# Swaps in a minibinder against CutA

The target was the divalent-cation tolerance protein CutA from Comamonadaceae.

Target sequence: MEDREQLEILTVTTAVGSRPDAEKLARAVIDARLAACVQLDAGLVSIYRWQGQVCEETEIRLTLKTIPEAEPALRTFLGAQHPYDVPQYTCWRAIASPDYAHWVRGEVVMPAGA

Starting binder sequence: SALERFSPEARERLEAGRARVRELLRGAPNGEESRRYLDGLYERLVEEADEEEAVRVVEAWERALAQ

Co-folded model of the target and the binder:
């Protein structure tokens, strides 16, 4: 039986202030098999209130493609490596095309007998 | 055990790496859930991955958590 959960991926987003930090974080997550893909988007402008002041920063968004099962480990890894004290971490489940979902799962969960 | 298919050097490295990762997770938020997931992935690496891949992944875990 095909299960909707097998076609689901988890998309996770975070942001950092520099390209070197973004690349370092992305490579660490990929090397650890905690995401199949990390997309980097530059030019993000974040406007927010912090400690009573309105701040504006240029950031780089990281969008990670992984599986729901890996979420706790991924959150722990990002917390350990992220340069911010209170990093953005948001995620959602998405239905992906079958081939893409299978590829994502295969890169994160080592296939048996491959 | 599944580690028997690896060289003695790789077995020692993998066992030390797993122990190090578990220690680093002991103080982490969500560390117990993370440990359970990584233990499952470790078992799969030992059963299915080649020796070099298994070591690289465990070392990546160590590096990521030690930062």
């Amino acid at each position: 039986m095909e299960d909707r959960e097998q076609l689901e991926i988890l998309t996770v987003t975070t942001a950092v202030g520099s390209r070197p930090d973004a690349e370092k974080l992305a490579r660490a997550v990929i090397d650890a098999r905690l995401a199949a893909c990390v997309q980097l988007d530059a030019g993000l402008v974040s406007i927010y209130r912090w400690q009573g002041q309105v701040c504006e920063e240029t950031e780089i968004r990281l969008t990670l493609k992984t599986i729901p099962e890996a979420e706790p480990a991924l959150r722990t890894f990002l917390g350990a490596q992220h340069p911010y004290d209170v990093p953005q971490y948001t995620c959602w489940r998405a239905i992906a095309s079958p081939d893409y979902a299978h590829w994502v799962r295969g890169e994160v969960v080592m296939p048996a007998g491959a | 055990s599944a580690l028997e298919r690896f060289s003695p050097e790789a077995r020692e490295r993998l066992e030390a790496g797993r122990a190090r990762v578990r220690e680093l997770l002991r103080g982490a938020p969500n560390g117990e859930e993370s440990r359970r997931y990584l233990d499952g992935l470790y078992e799969r690496l030992v059963e299915e991955a080649d020796e070099e891949e298994a070591v690289r992944v465990v070392e990546a875990w160590e590096r990521a958590l030690a930062q």

All structures and changes in binding described here were predictions, not measurements.

## L41A, A49R and A54P

The first design combined L41A, A49R and A54P, and was a better predicted binder. In the binder's helix 2, Ala41 kept leucine's contact with target Val109 using a much smaller side chain. The new loop residue Arg49 brought a positive charge near target Arg33, normally a liability, while Pro54 in helix 3 made no lasting contact. No swap could be credited alone, and all three entered the working design.

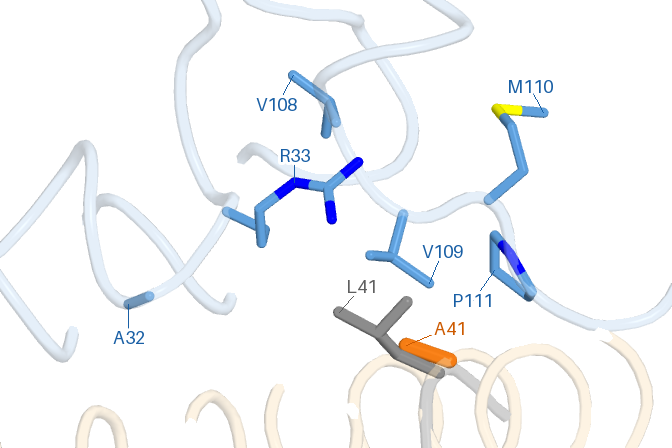
L41A near target Arg33 and Val109, with the old side chain gray, the new one orange and target residues blue. In every panel, a dashed line is a polar contact in that particular model; the discussion ignores those that don't recur across predictions.

## S34H, R44I and W61Y

Together, S34H, R44I and W61Y gave a large predicted loss. Binder Ser34 had hydrogen-bonded to target Pro72 and Thr76, Arg44 had rested against target Val109 and Met110, and Trp61 had touched target Phe77 while bonding to the Ala32 backbone. The variant could not be placed reliably, perhaps because three parts of the interface changed at once.

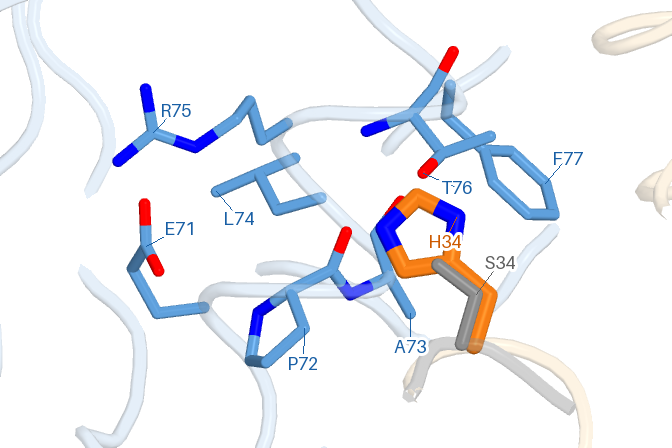
S34H laid onto the earlier design's pose, beside target Pro72, Ala73 and Thr76.

## L25Q and A28T

The pair L25Q and A28T was expected to reduce affinity sharply. Binder Leu25 in helix 1 and Ala28 in the following loop had only grazed target Thr76, and the variant's placement was uncertain. Such marginal contacts did not explain the result.

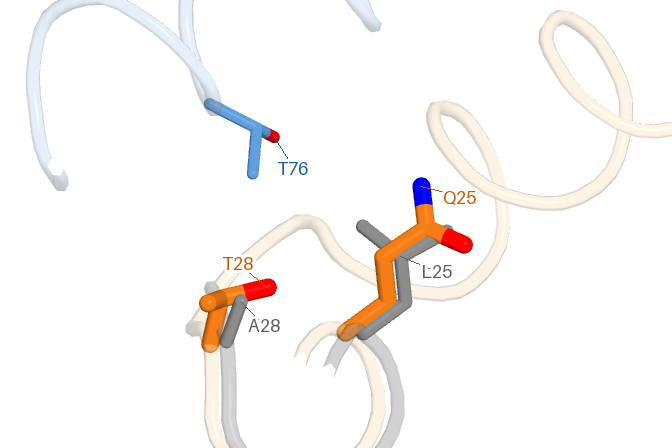
L25Q and A28T beside target Thr76.

## R44M and L45W

Swapping in R44M and L45W produced a much poorer predicted binder. Binder Met44 kept arginine's contact with target Val109 but not Met110, and Trp45 lay against target Arg33 where leucine had met Val109. Farther along helix 2, contacts with target Glu69, Pro72 and Ala73 were lost despite additions elsewhere, suggesting that the helix had shifted.

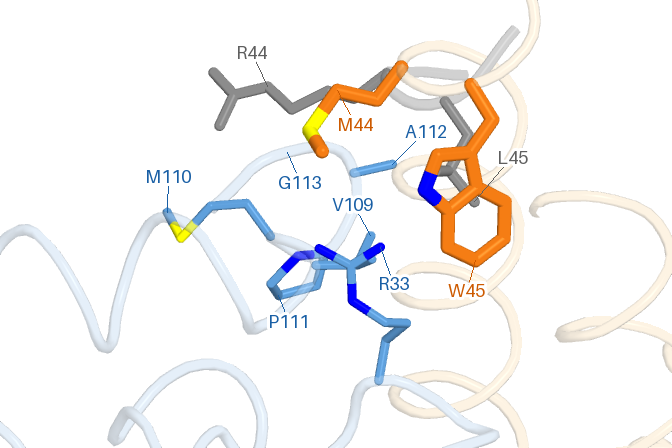
R44M and L45W with target Arg33, Val109 and Met110.

## L38E

On its own, L38E was predicted to be severely damaging. Binder Leu38 in helix 2 had nestled against target Ala73 and Phe77, whereas glutamate held neither, and binder Trp61 lost its hydrogen bond to target Ala32. A carboxylate is costly to remove from water, so it probably suited this nonpolar patch poorly.

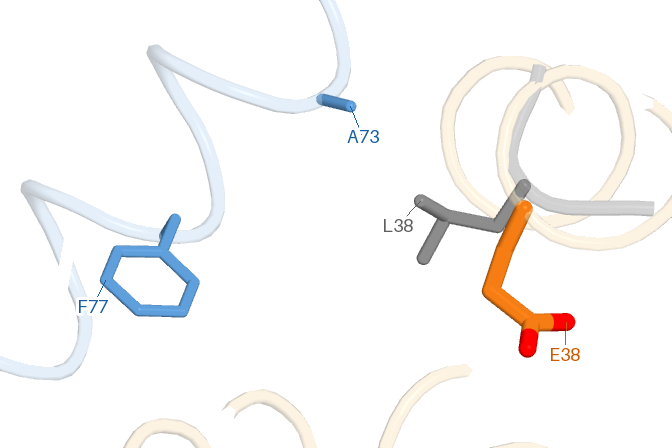
L38E next to target Ala73 and Phe77.

## R44K and V57F

With R44K and V57F, predicted affinity fell steeply. Binder Arg44 had contacted target Val109 and Met110, and Val57 in helix 3 had leaned on target Arg33. No dependable arrangement emerged for the variant. Lysine preserved the charge but not arginine's shape, and phenylalanine added bulk, so either could have been responsible.

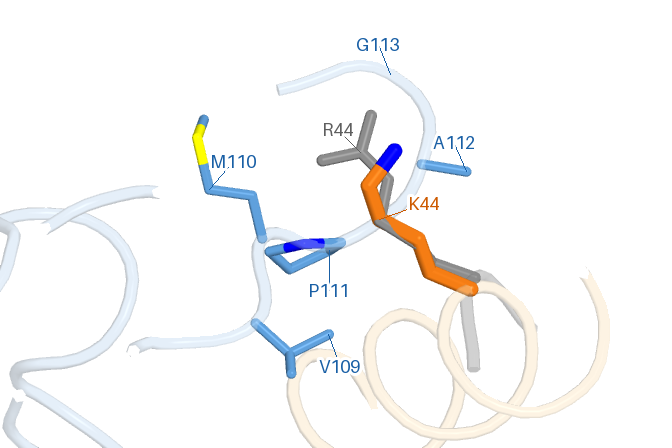
R44K alongside target Val109, Met110 and Pro111.

## S34A

The single swap S34A was expected to enhance affinity. Binder Ser34 had hydrogen-bonded to target Thr76 and the Pro72 backbone, while alanine simply sat against Ala73 and Thr76. Binder Arg44 also gained contacts with target Pro111 and Ala112. Interface hydrogen bonds replace bonds to water, so the hydroxyl may have offered less than a snug methyl group. Ala34 joined the working design.

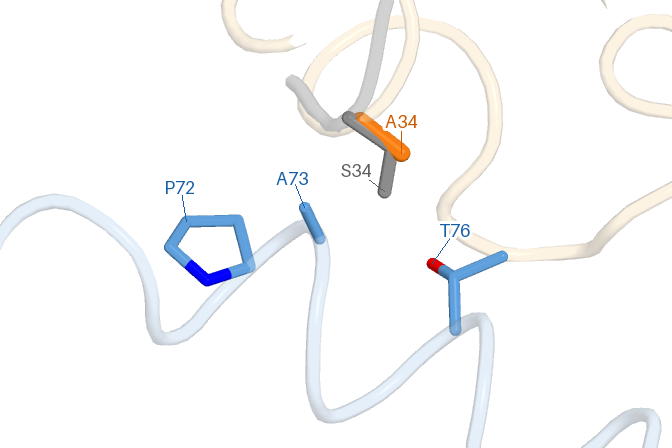
S34A with target Pro72, Ala73 and Thr76.

## A41E, A64T and Q67I

A design carrying A41E, A64T and Q67I was a far poorer predicted binder. Previously, binder Ala41 had touched target Val109, Ala64 had met target Phe77 and Gln81, and the terminal Gln67 had reached target Ala80 and Gln81. The new complex was too uncertain to read. Charge beside a valine or crowding at binder position 64 were both plausible causes.

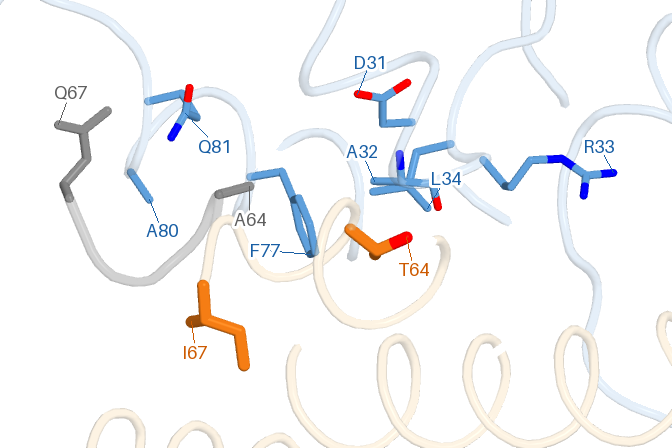
A64T and Q67I laid onto the earlier design's pose, near target Phe77, Ala80 and Gln81.

## A64K

A64K alone brought a large predicted loss. Binder Ala64, near the end of helix 3, had fitted against target Phe77 and Gln81, and with lysine there the binder found no reliable position. A long, charged side chain probably could not be accommodated where the helix approached so closely.

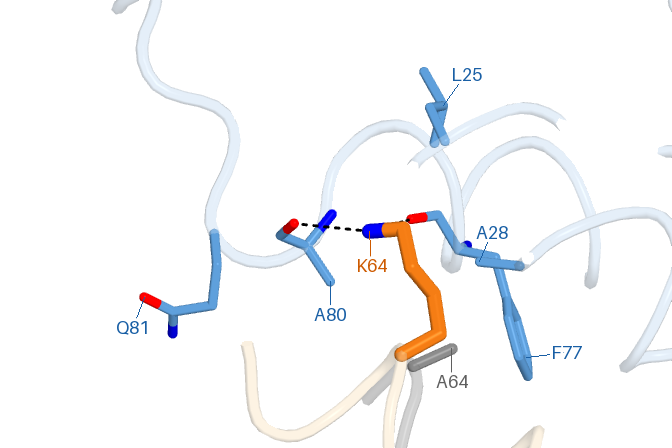
A64K near target Phe77, Ala80 and Gln81.

## Y37H and A64T

Pairing Y37H with A64T was predicted to be highly damaging. Binder Tyr37 in helix 2 had spanned target Glu69, Ala70, Ala73 and Pro111 and hydrogen-bonded to the Val109 backbone. The variant's contacts could not be assigned with confidence. Histidine may have been too short to bridge those segments, though threonine could also have crowded target Phe77.

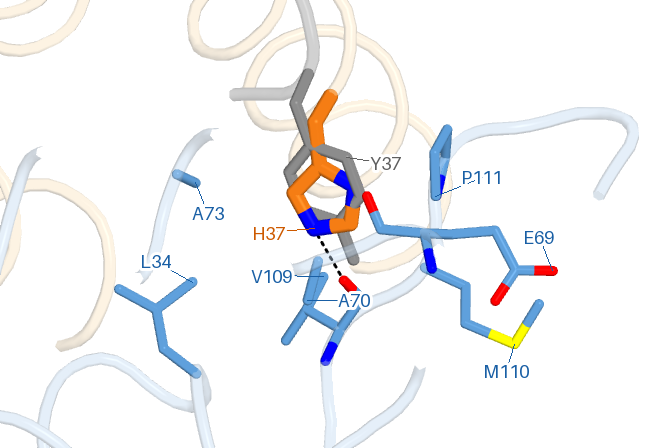
Y37H among target Glu69, Ala70, Ala73, Val109 and Pro111.

## N30H and R49A

The loop swaps N30H and R49A yielded a predicted gain. Binder Asn30 had only brushed target Arg75 and Thr76, whereas histidine settled against Arg75. Restoring binder Ala49 removed the positive charge near target Arg33. Improved packing, reduced repulsion or both may have helped, and the working design took on both swaps.

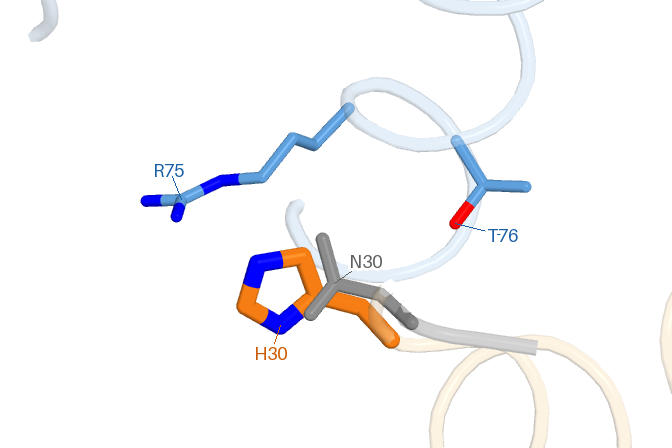
N30H beside target Arg75 and Thr76.

## R44L

R44L was expected to reduce affinity greatly. Binder Arg44 had stretched along target Met110, Pro111 and Ala112, but leucine reached only Met110. The backbone of binder Ala64 also lost a hydrogen bond to target Gln81. Arginine's length and polar tip seemed to suit this target loop better than a shorter, purely nonpolar group.

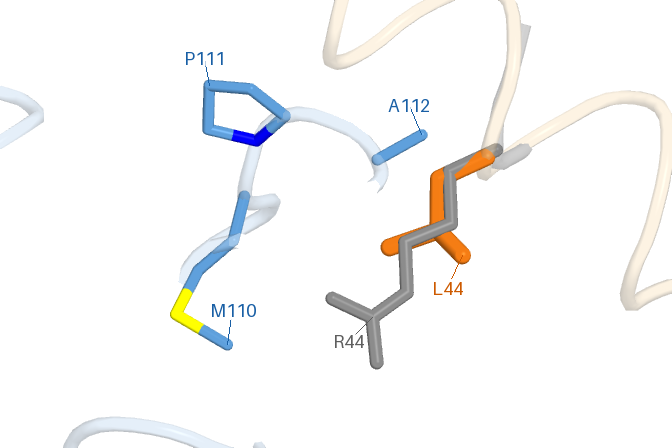
R44L with target Met110, Pro111 and Ala112.

## L38F

The L38F swap was predicted to be advantageous. Binder Leu38 had touched target Ala73 and Phe77, yet phenylalanine had no consistent target partner, so direct contacts did not explain the result. Elsewhere, binder Tyr37 gained target Leu34, binder Gly40 formed a backbone hydrogen bond with target Ala112, and binder Arg44 traded target Pro111 and Ala112 for Val109. The ring may have adjusted how helix 2 sat. Phe38 was carried forward.

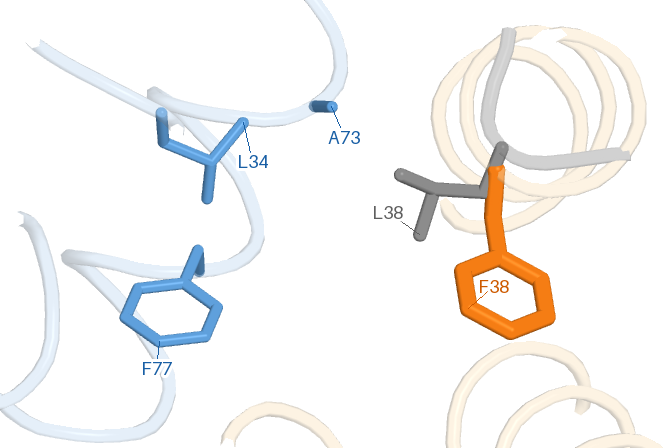
L38F near target Leu34, Ala73 and Phe77.

## A34T, Y37V and A60S

Combining A34T, Y37V and A60S made a much poorer predicted binder. Binder Thr34 gained a hydrogen bond to target Thr76, but Val37 touched only target Pro72 and Ala73, giving up tyrosine's broad reach and its bond to Val109. Binder Ser60 merely skimmed target Asp31, where alanine had rested. Losing the aromatic ring was a likely cause, although it was not isolated.

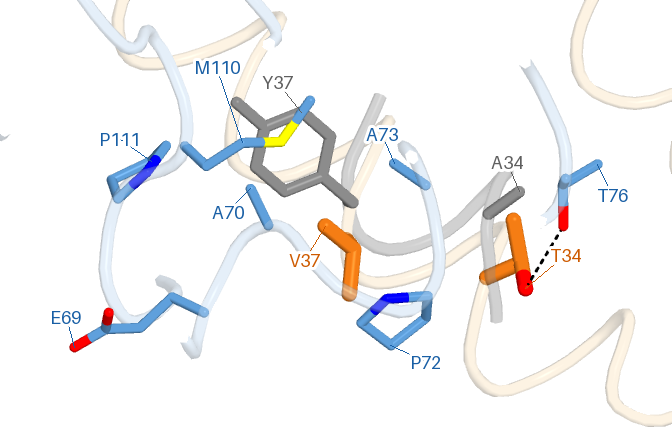
A34T and Y37V with target Pro72, Ala73 and Thr76.

## G40A

Adding one methyl group through G40A caused a large predicted loss. Binder Gly40 in helix 2 had shared a backbone-to-backbone hydrogen bond with target Ala112, and alanine kept no stable contact. Alanine usually favors helices, but here the absence of a side chain probably let the two backbones meet.

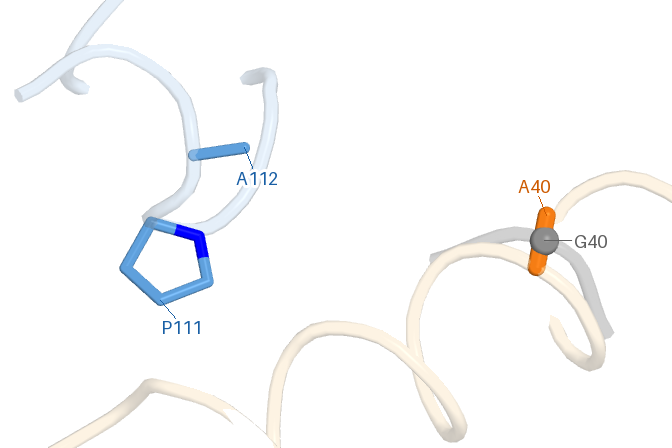
G40A beside target Pro111 and Ala112.

## V57F

Tried by itself, V57F was predicted to be strongly damaging. Binder Phe57 still met target Ala32 and Arg33, as valine had. Other contacts rearranged, however, and hydrogen bonds from binder Gly40 to target Ala112 and from binder Gln67 to target Lys24 disappeared. The larger ring may have wedged the binder into a less favorable position.

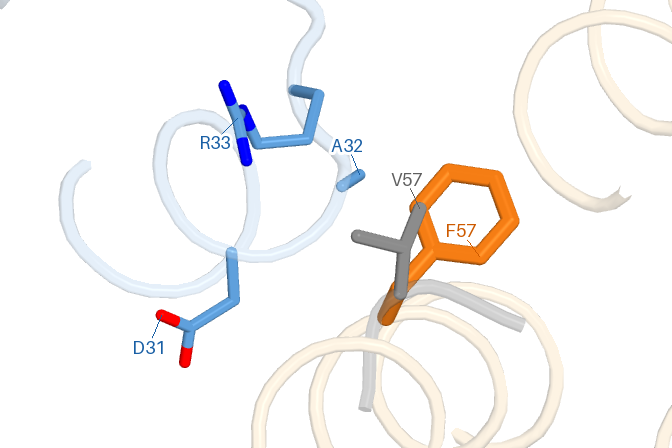
V57F against target Asp31, Ala32 and Arg33.

## Y37F and A41V

The design with Y37F and A41V was expected to have far lower affinity. Binder Phe37 retained most of tyrosine's packing but lost target Pro111 and, lacking a hydroxyl, the bond to the Val109 backbone. Binder Val41 lost alanine's contact with target Val109, and the Gly40 bond to target Ala112 went too. Either swap could have loosened the hold on this loop.

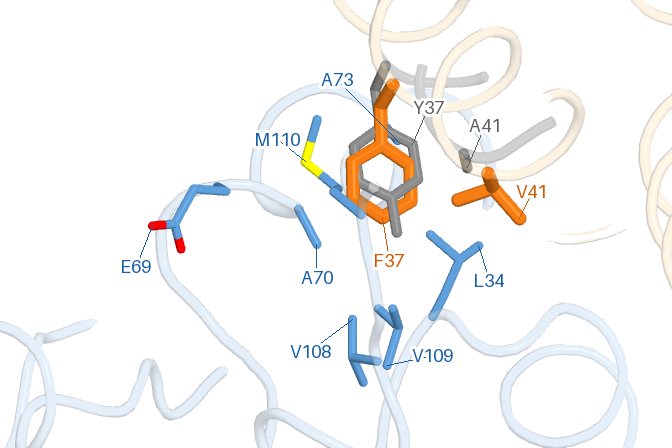
Y37F and A41V among target Leu34, Glu69, Ala73 and Val109.

## A41L

Restoring the starting leucine with A41L led to a large predicted loss. Binder Leu41 contacted target Arg33 instead of Val109, and binder Tyr37 and Gly40 lost their hydrogen bonds to target Val109 and Ala112. This design isolated position 41 and suggested that, in this background, alanine left the target loop room to approach.

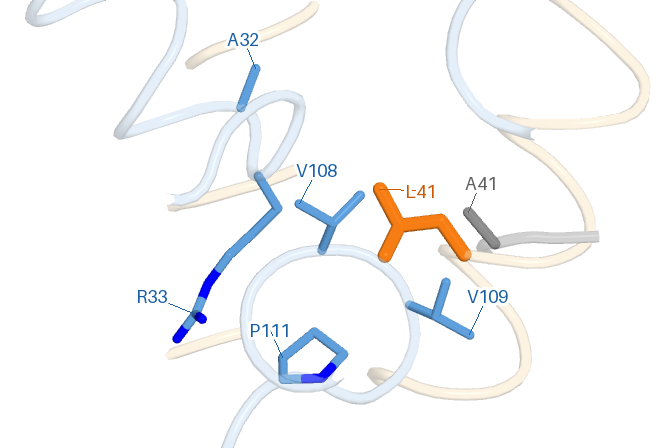
A41L with target Arg33, Val109 and Pro111.

## H30Q and A41V

H30Q together with A41V gave a far poorer predicted binder. Binder Gln30 hydrogen-bonded to target Arg75, replacing the bond from the His30 backbone to target Thr76. Binder Val41 touched target Pro111 as well as Val109. These contacts offered no clear explanation, though the result again fitted a preference for alanine at position 41.

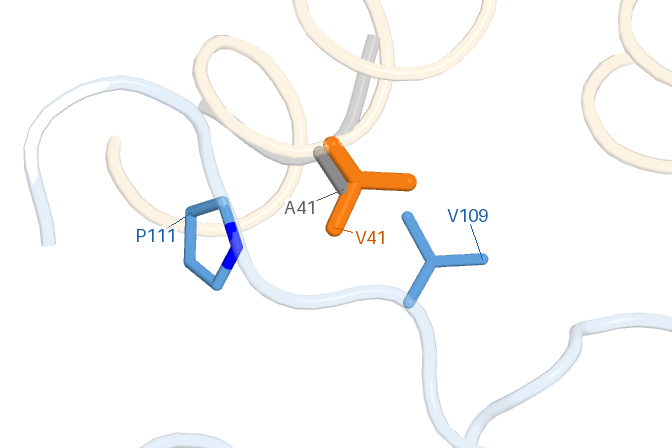
A41V beside target Val109 and Pro111.

## The final design: N30H, S34A, L38F, L41A and A54P

The best design overall was the working design reached with L38F, a far better predicted binder than the start, with a confidently modelled interface. It carried N30H, S34A, L38F, L41A and A54P, while position 49 had returned to alanine.

Final binder sequence: SALERFSPEARERLEAGRARVRELLRGAPHGEEARRYFDGAYERLVEEADEEEPVRVVEAWERALAQ

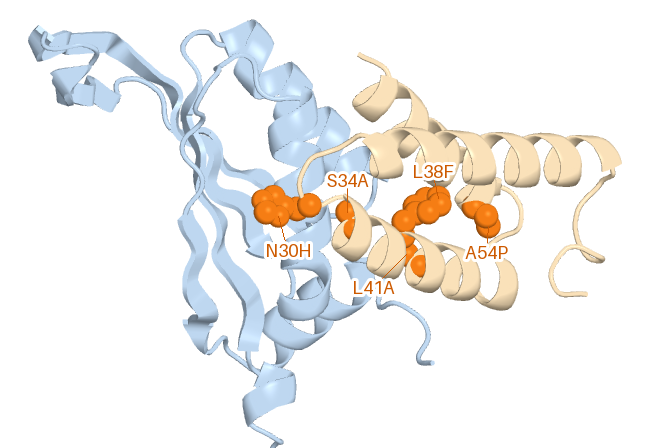
The whole final complex, with the target pale blue, the binder pale orange and side chains that differ from the start as orange spheres.

## What CutA wanted from a binder

The predictions favored a helix 2 that combined long-reaching side chains with very small neighbors. Binder Tyr37 bridged the target helix around Ala70 and Ala73 and the loop from Val109 to Ala112, providing both a ring and a hydrogen-bonding hydroxyl. Binder Arg44 and Leu45 lay against target Val109, with the arginine also bonding to the Met110 backbone. Around them, single swaps supported alanine at binder positions 34 and 41, glycine at 40 and a hydrophobic residue at 38, where phenylalanine did best.

On helix 3, the favored design used compact Val57, Ala60 and Ala64 around Trp61, which touched target Ala32, Leu34 and Phe77 and bonded to the Ala32 backbone. At the edges, binder Glu33 and Glu53 formed salt bridges with target Arg75 and Arg33, the Pro29 and His30 backbones bonded to target Thr76, and Gln67 bonded to target Lys24. Neither Trp61 nor these edge residues were tested singly.

The predictions argued against added bulk at binder positions 40, 41 and 57, glutamate at 38, lysine at 64 and leucine in place of Arg44. Every design that replaced Tyr37 also fared much worse, though always alongside other swaps. Overall, they favored a close fit that preserved the hydrogen bonds to the backbone of the target's Val109 to Ala112 loop.